The target is the CRISPR-associated exonuclease Cas4 from Petrotoga sibirica.

Target sequence: MTDFEPSGLLIDYFYICKRKLYLYFYKISFENTNDAIQIGKEIEESFFKDSLKSITVANSKIDFITIEDKVVVHEIKKSKAFESAHIWQVKYYIYQLRQKGIDSEYGIIHYLLLKRKISVNFNEMDQARIQEAIEKIREILSLSQPPQVIKKPFCSKCAYYEYCYI

Starting minibinder sequence: QEEVKREVIELLKKGNLQKALKKIEEFEAKVSKEVVRELLEEIRDEFRDKNKVIYHSAKLMLVILGLQ

Nothing here has been measured: the structures and all effects on binding are a model's predictions.

## Mutant 1

With the starting binder as parent, what does L17M/L21D/S57G do?

Predicted affinity is much lower. On binder helix 2, L17 and L21 both rest against target L52. M17 keeps only its contact with target I67, and D21 has no lasting partner, suggesting that a carboxylate is a poor cover for this hydrophobic patch. On helix 4, G57 grazes target I67 as serine does, while binder H56 loses its contacts with target D69 and D103.

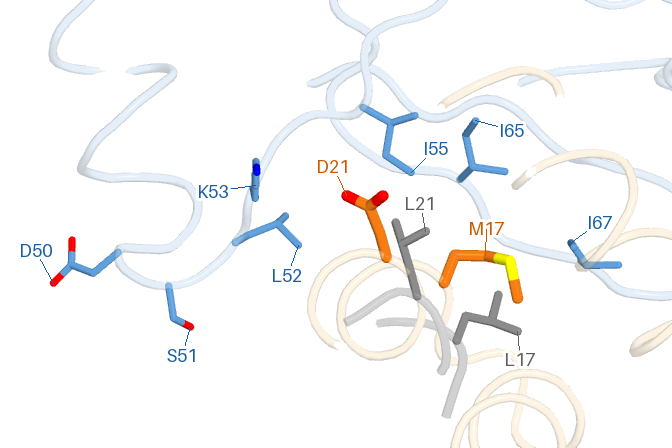
L17M and L21D near target L52 and I67, with old side chains in gray, new ones in orange and target residues in blue. The close-ups each come from a single predicted structure, whose polar contacts are dashed; the description keeps to bonds found in a majority of the models.

## Mutant 2

How does L21I/L60T, which replaces two leucines with beta-branched residues, compare with the parent?

It ranks far lower. I21 still meets target L52, but where L60 on helix 4 nestles against target I65 and I102, threonine only skims them. Hydrogen bonds from binder Q18 and H56 to the target backbone also disappear, as does the salt bridge from binder K52 to target D69. Threonine may be too small and polar here, though neither mutation is tested alone.

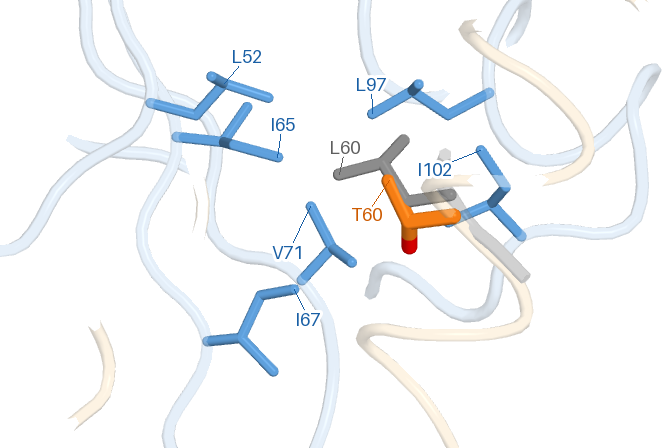
L60T among target I65, I67, V71 and I102.

## Mutant 3

What follows when V63W puts a large ring near the end of helix 4?

Predicted binding is sharply reduced. V63 lies against target K100 and I102, whereas the tryptophan mutant cannot be placed reliably on the target. The indole may be too bulky for the site, but there are no new contacts to confirm this.

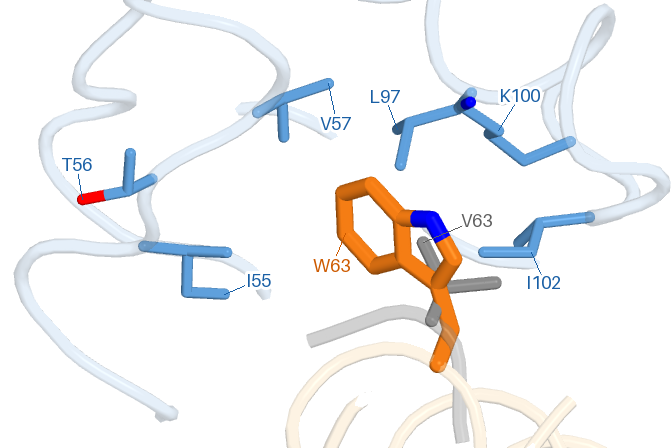
V63W beside target L97, K100 and I102.

## Mutant 4

Does V53H, on helix 4, alter the prediction?

Predicted binding is essentially unchanged, and the parent keeps valine. V53 leans on target E68. Histidine instead contacts target I67 and hydrogen-bonds to its backbone and to target D50. Polar groups must shed water to pair up, which may explain why the new bonds bring no net gain.

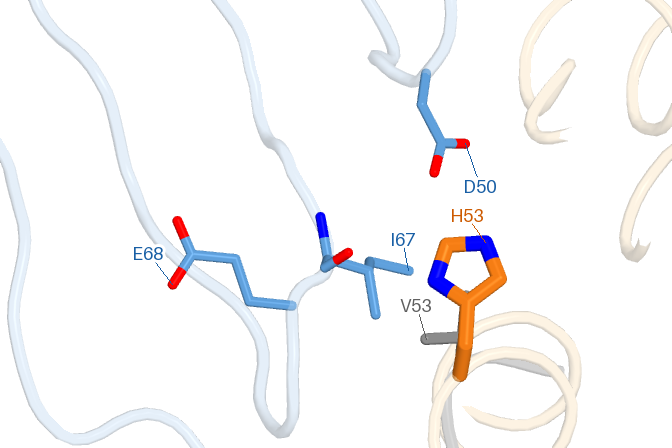
V53H with target D50, I67 and E68.

## Mutant 5

What is the effect of L17F, an aromatic ring in place of leucine?

Predicted affinity is lower. F17 touches target L52 and I67 just as leucine does, but binder L21 leaves target L52, binder Q18 loses its hydrogen bond to the target K53 backbone, and binder K52 loses its salt bridge. The ring may shift the binder at a cost that new helix 4 contacts with target V71 and I102 do not repay.

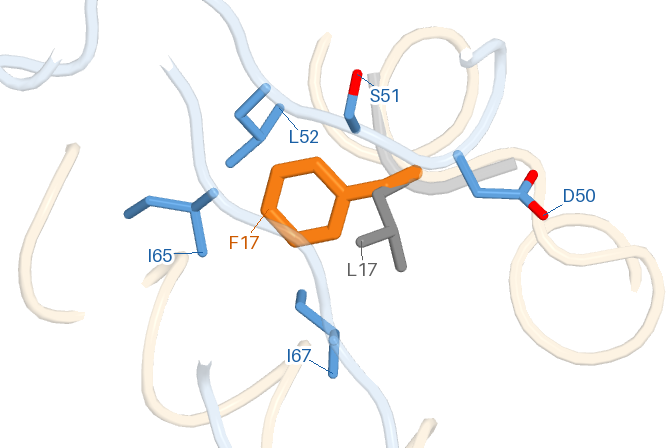
L17F next to target L52 and I67.

## Mutant 6

How does L17Q/K59R/V63A fare?

The combination is predicted to be very damaging. Q17 holds on to target L52 but gives up I67. On helix 4, R59 preserves the hydrogen bond to the target G101 backbone, and A63 still reaches target K100 and I102. Thinner hydrophobic coverage at positions 17 and 63 is a plausible cause, but the mutations cannot be separated.

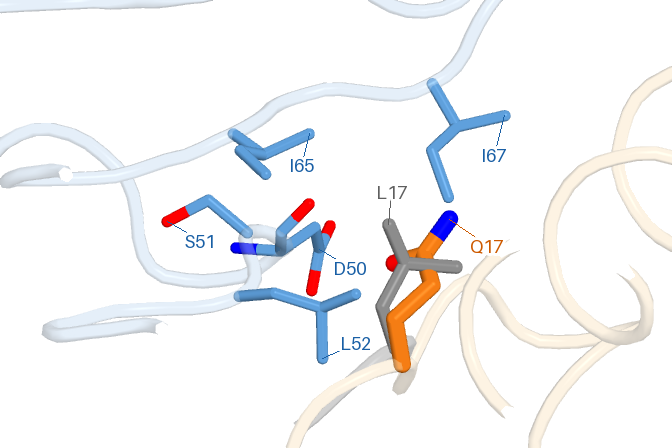
L17Q with target S51, L52 and I67.

## Mutant 7

What happens when H56N exchanges a ring for an amide on helix 4?

Predicted binding is improved, and this mutant becomes the parent. Asparagine keeps histidine's hydrogen bond to the target D69 backbone while dropping the contact with target D103. Binder K52 now lies against target D69, and binder L60 reaches target V71. Making the same bond with less bulk may let the helix settle more snugly.

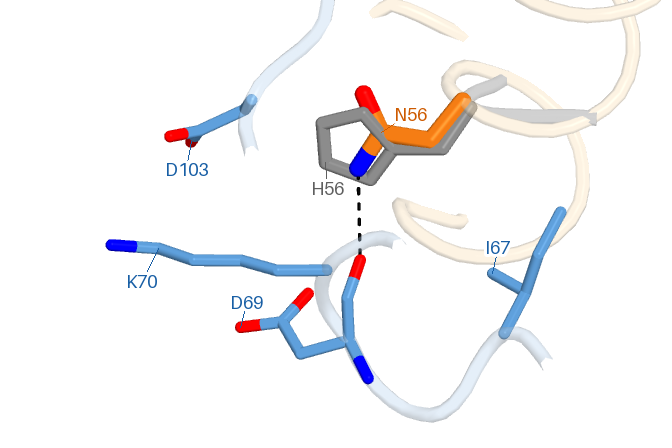
H56N near target D69 and D103.

## Mutant 8

With N56 in place, where does G15Q/K52R/V63L rank?

It ranks lower than the parent. Q15, in a loop, makes only glancing contact, like glycine. R52 on helix 4 keeps the salt bridge to target D69 and adds one to D103. L63 retains valine's partners, target K100 and I102, but binder L60 loses target V71. Disturbed hydrophobic packing may outweigh the extra charge pair, though no single mutation can be blamed.

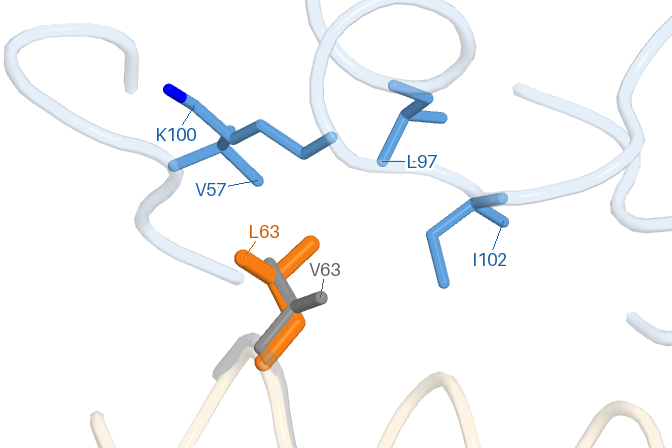
V63L alongside target V57, K100 and I102.

## Mutant 9

L17A/K52R/L60F shrinks one leucine and enlarges another; what is the net effect?

Predicted affinity is lower. L60 meets target I65 and V71, and F60 extends this to L52, I55, I67 and I102. However, A17 loses target S51 and I67, R52 forms no salt bridge, and binder K59 and Q68 lose hydrogen bonds to the backbone of target G101 and K100. Broader contact at one position apparently fails to offset losses around it.

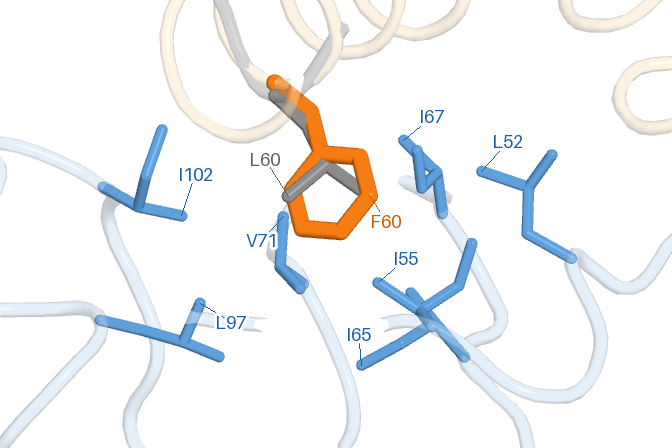
L60F amid target L52, I55, I65, I67, V71 and I102.

## Mutant 10

What does the model make of L21M/N56S/S57G?

Predicted binding is greatly reduced. S56 maintains the hydrogen bond to the target D69 backbone, and G57 stays at the fringe of target I67. M21, however, lets go of target L52, and binder L17 trades that residue for target I65. Uncovering target L52 is a likely cost, and glycine may also destabilize helix 4.

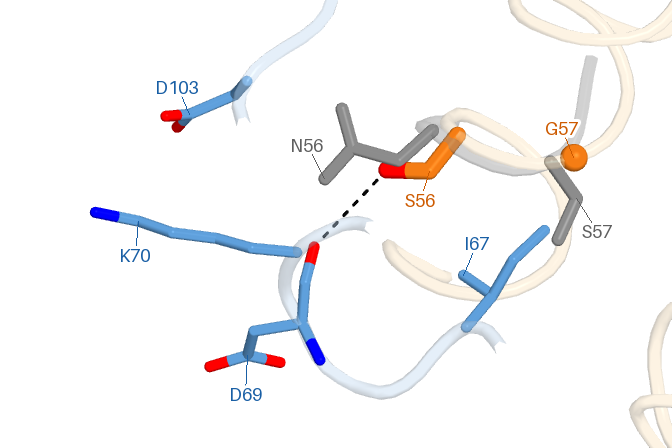
N56S and S57G near target I67 and D69.

## Mutant 11

Does E2S/S57A, on helices 1 and 4, make a difference?

The pair is predicted to be advantageous, and both mutations pass into the parent. The contacts do not explain why: position 2 has no stable target partner before or after, and A57, like serine, only brushes target I67. Alanine favors helices and suits a nonpolar neighbor, but E2S could also contribute.

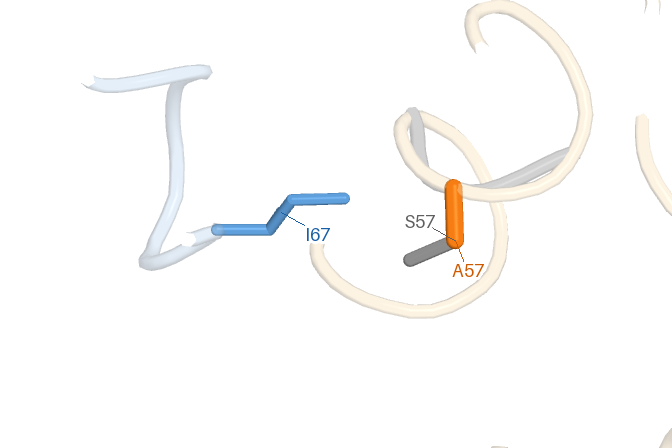
S57A beside target I67.

## Mutant 12

What comes of trimming a helix 4 side chain with I64A?

The mutant ranks lower. Alanine still touches target I55, but a methyl group offers much less surface than isoleucine, which probably accounts for the decline. Binder Q18 also slips off target L52. New contacts from binder M61 to target L52 and from binder K59 to target I102 do not appear to compensate.

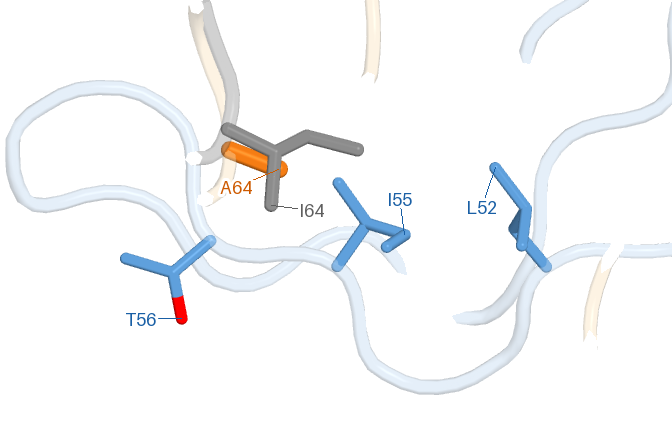
I64A with target L52, I55 and T56.

## Mutant 13

How does the binder respond to G15H/L21V?

Its predicted affinity is lower. H15 only skirts target D50 and I67, adding little over glycine. V21 remains against target L52, while binder L17 loses target S51. The shorter valine may cover its partner less fully than leucine, or the loop may need glycine's flexibility; this pair cannot distinguish the two.

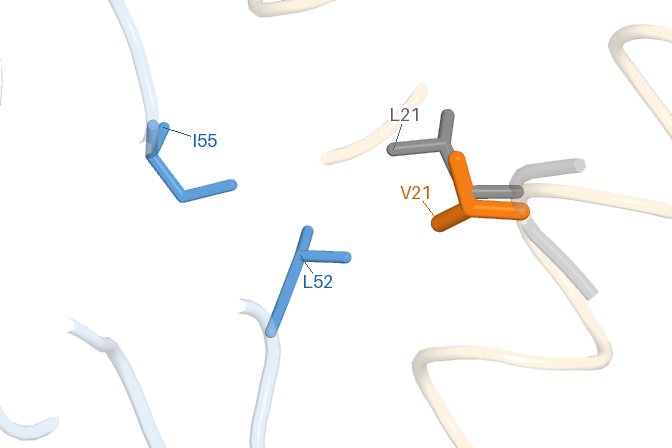
L21V near target L52 and I55.

## Mutant 14

All of L17H/I24V/F27Y falls on helix 2; how does it rank?

It ranks higher and becomes the parent. H17 keeps leucine's contacts with target L52 and I67, though not S51, and binder L60 gains target I67. Positions 24 and 27 make no lasting target contact in either form, so any effect of theirs probably acts through the binder's own fold. The credit belongs to the set as a whole.

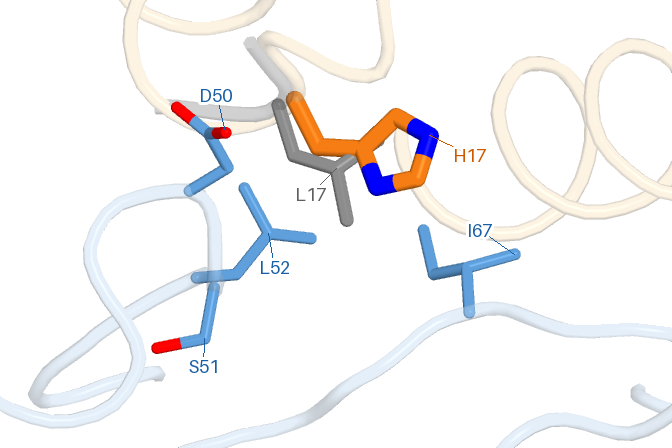
L17H with target S51, L52 and I67.

## Mutant 15

What does G15L/L60E do to this parent?

It is predicted to be severely damaging, and no dependable bound arrangement emerges. In the parent, G15 hardly reaches target D50, whereas L60 sits among target L52, I65, I67 and I102. Burying a charge in that hydrophobic cluster is the likelier problem, although the loop mutation may add to it.

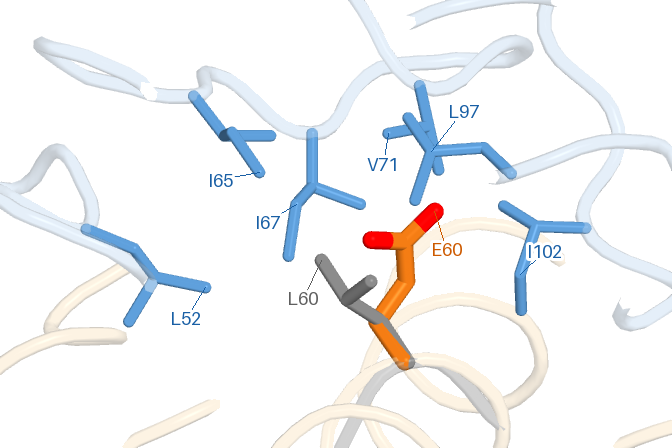
L60E, overlaid on the parent's pose, among target L52, I65, I67 and I102.

## Mutant 16

V53F/K59G adds a ring and removes a side chain on helix 4; what results?

Predicted affinity is far lower. V53 contacts target I67 and E68, but F53 keeps only I67. G59 lacks the side chain that hydrogen-bonds to the target G101 backbone, and binder L60 loses target I102. The missing bond and a more flexible helix could both matter, and the ring's share is unknown.

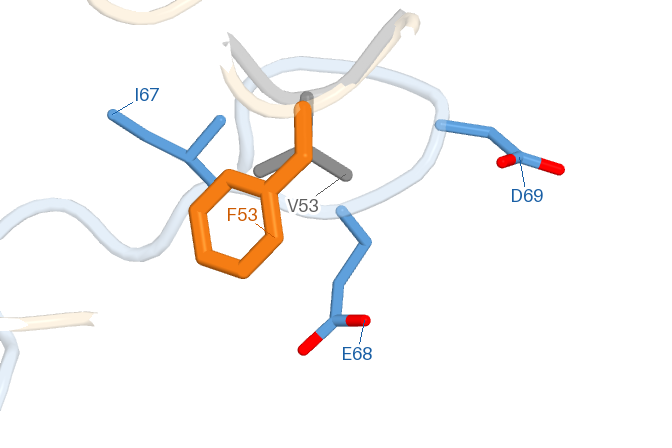
V53F next to target I67, E68 and D69.

## Mutant 17

How does H17Y/V53K/V63D, with two new charges, compare?

It ranks far lower than the parent. Y17 adds target D50 to histidine's partners, and K53 and D63 form salt bridges with target E68 and K100, respectively. Yet the valines' contacts with target I67 and I102 vanish, binder L60 also loses target I67, and binder Q68 loses its hydrogen bond to the target K100 backbone. Charge pairs seem a poor exchange for this nonpolar packing, though tyrosine may share the blame.

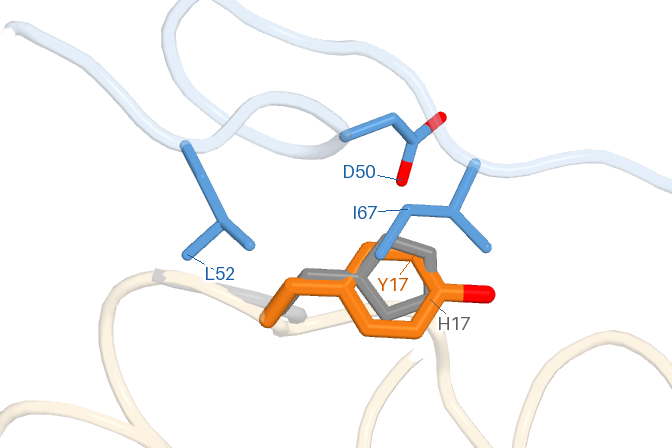
H17Y beside target D50, L52 and I67.

## Mutant 18

What is the outcome of Q18F/V53S?

Predicted binding is reduced, so the parent stays. Q18 on helix 2 only grazes the target loop from K49 to K53. F18 lies against target D50 and forms a backbone-to-backbone hydrogen bond with it, and binder N16 and H17 engage that residue too. S53 keeps target E68 but loses I67, a hydrophobic contact that may be worth more than these gains.

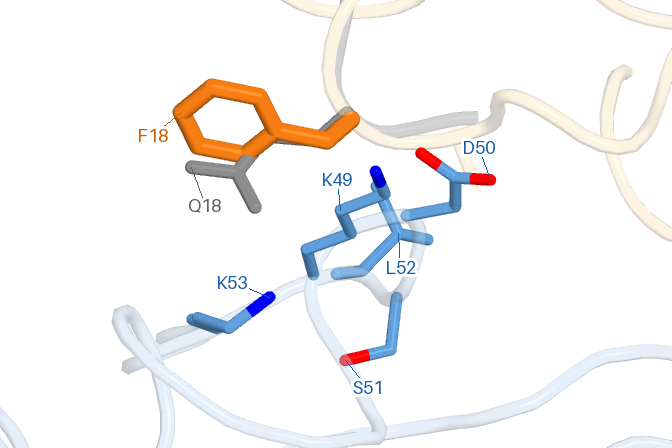
Q18F along target K49, D50, S51, L52 and K53.

## What the predictions favor

The best design is mutant 14, which carries E2S/L17H/I24V/F27Y/H56N/S57A relative to the start. It ranks far higher than the starting binder, and its interface is predicted with confidence.

Final sequence: QSEVKREVIELLKKGNHQKALKKVEEYEAKVSKEVVRELLEEIRDEFRDKNKVIYNAAKLMLVILGLQ

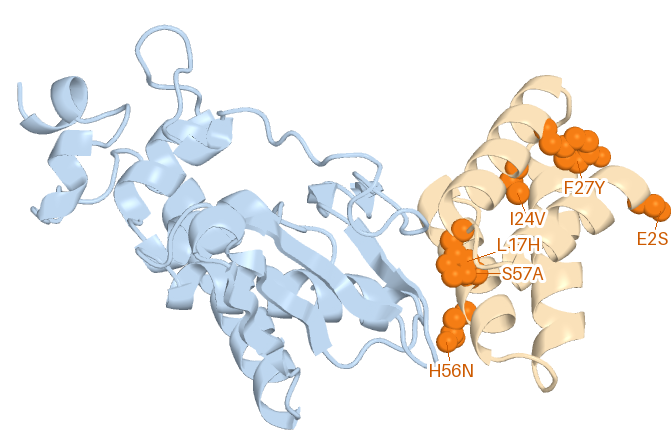
The final complex, with the target in pale blue, the binder in pale orange and side chains that differ from the start as orange spheres.

The predictions favor covering the target's hydrophobic surface with medium-sized side chains. Binder L60 is central, contacting target L52, I65, I67 and I102. Around it, binder L21 covers target L52, binder I64 meets target I55, and binder V63 fits against target K100 and I102. Binder position 17 spans target L52 and I67 as leucine or, together with V24 and Y27, as histidine; phenylalanine there ranks lower than leucine. Position 53 accepts valine or histidine, and alanine at 57 is favored in company with S2.

The favored polar contacts are mostly to the target backbone: a compact asparagine at binder position 56 bonds to target E68 and D69, binder K59 to target G101, and binder Q68 to target K100.

Single mutations argue against tryptophan at binder position 63 and alanine at 64. Combined mutations argue, less directly, against acidic residues at 21, 60 or 63, glycine within helix 4, and replacing G15, L21 or L60. Extra salt bridges and hydrogen bonds bring no net predicted benefit in mutants that also give up hydrophobic packing.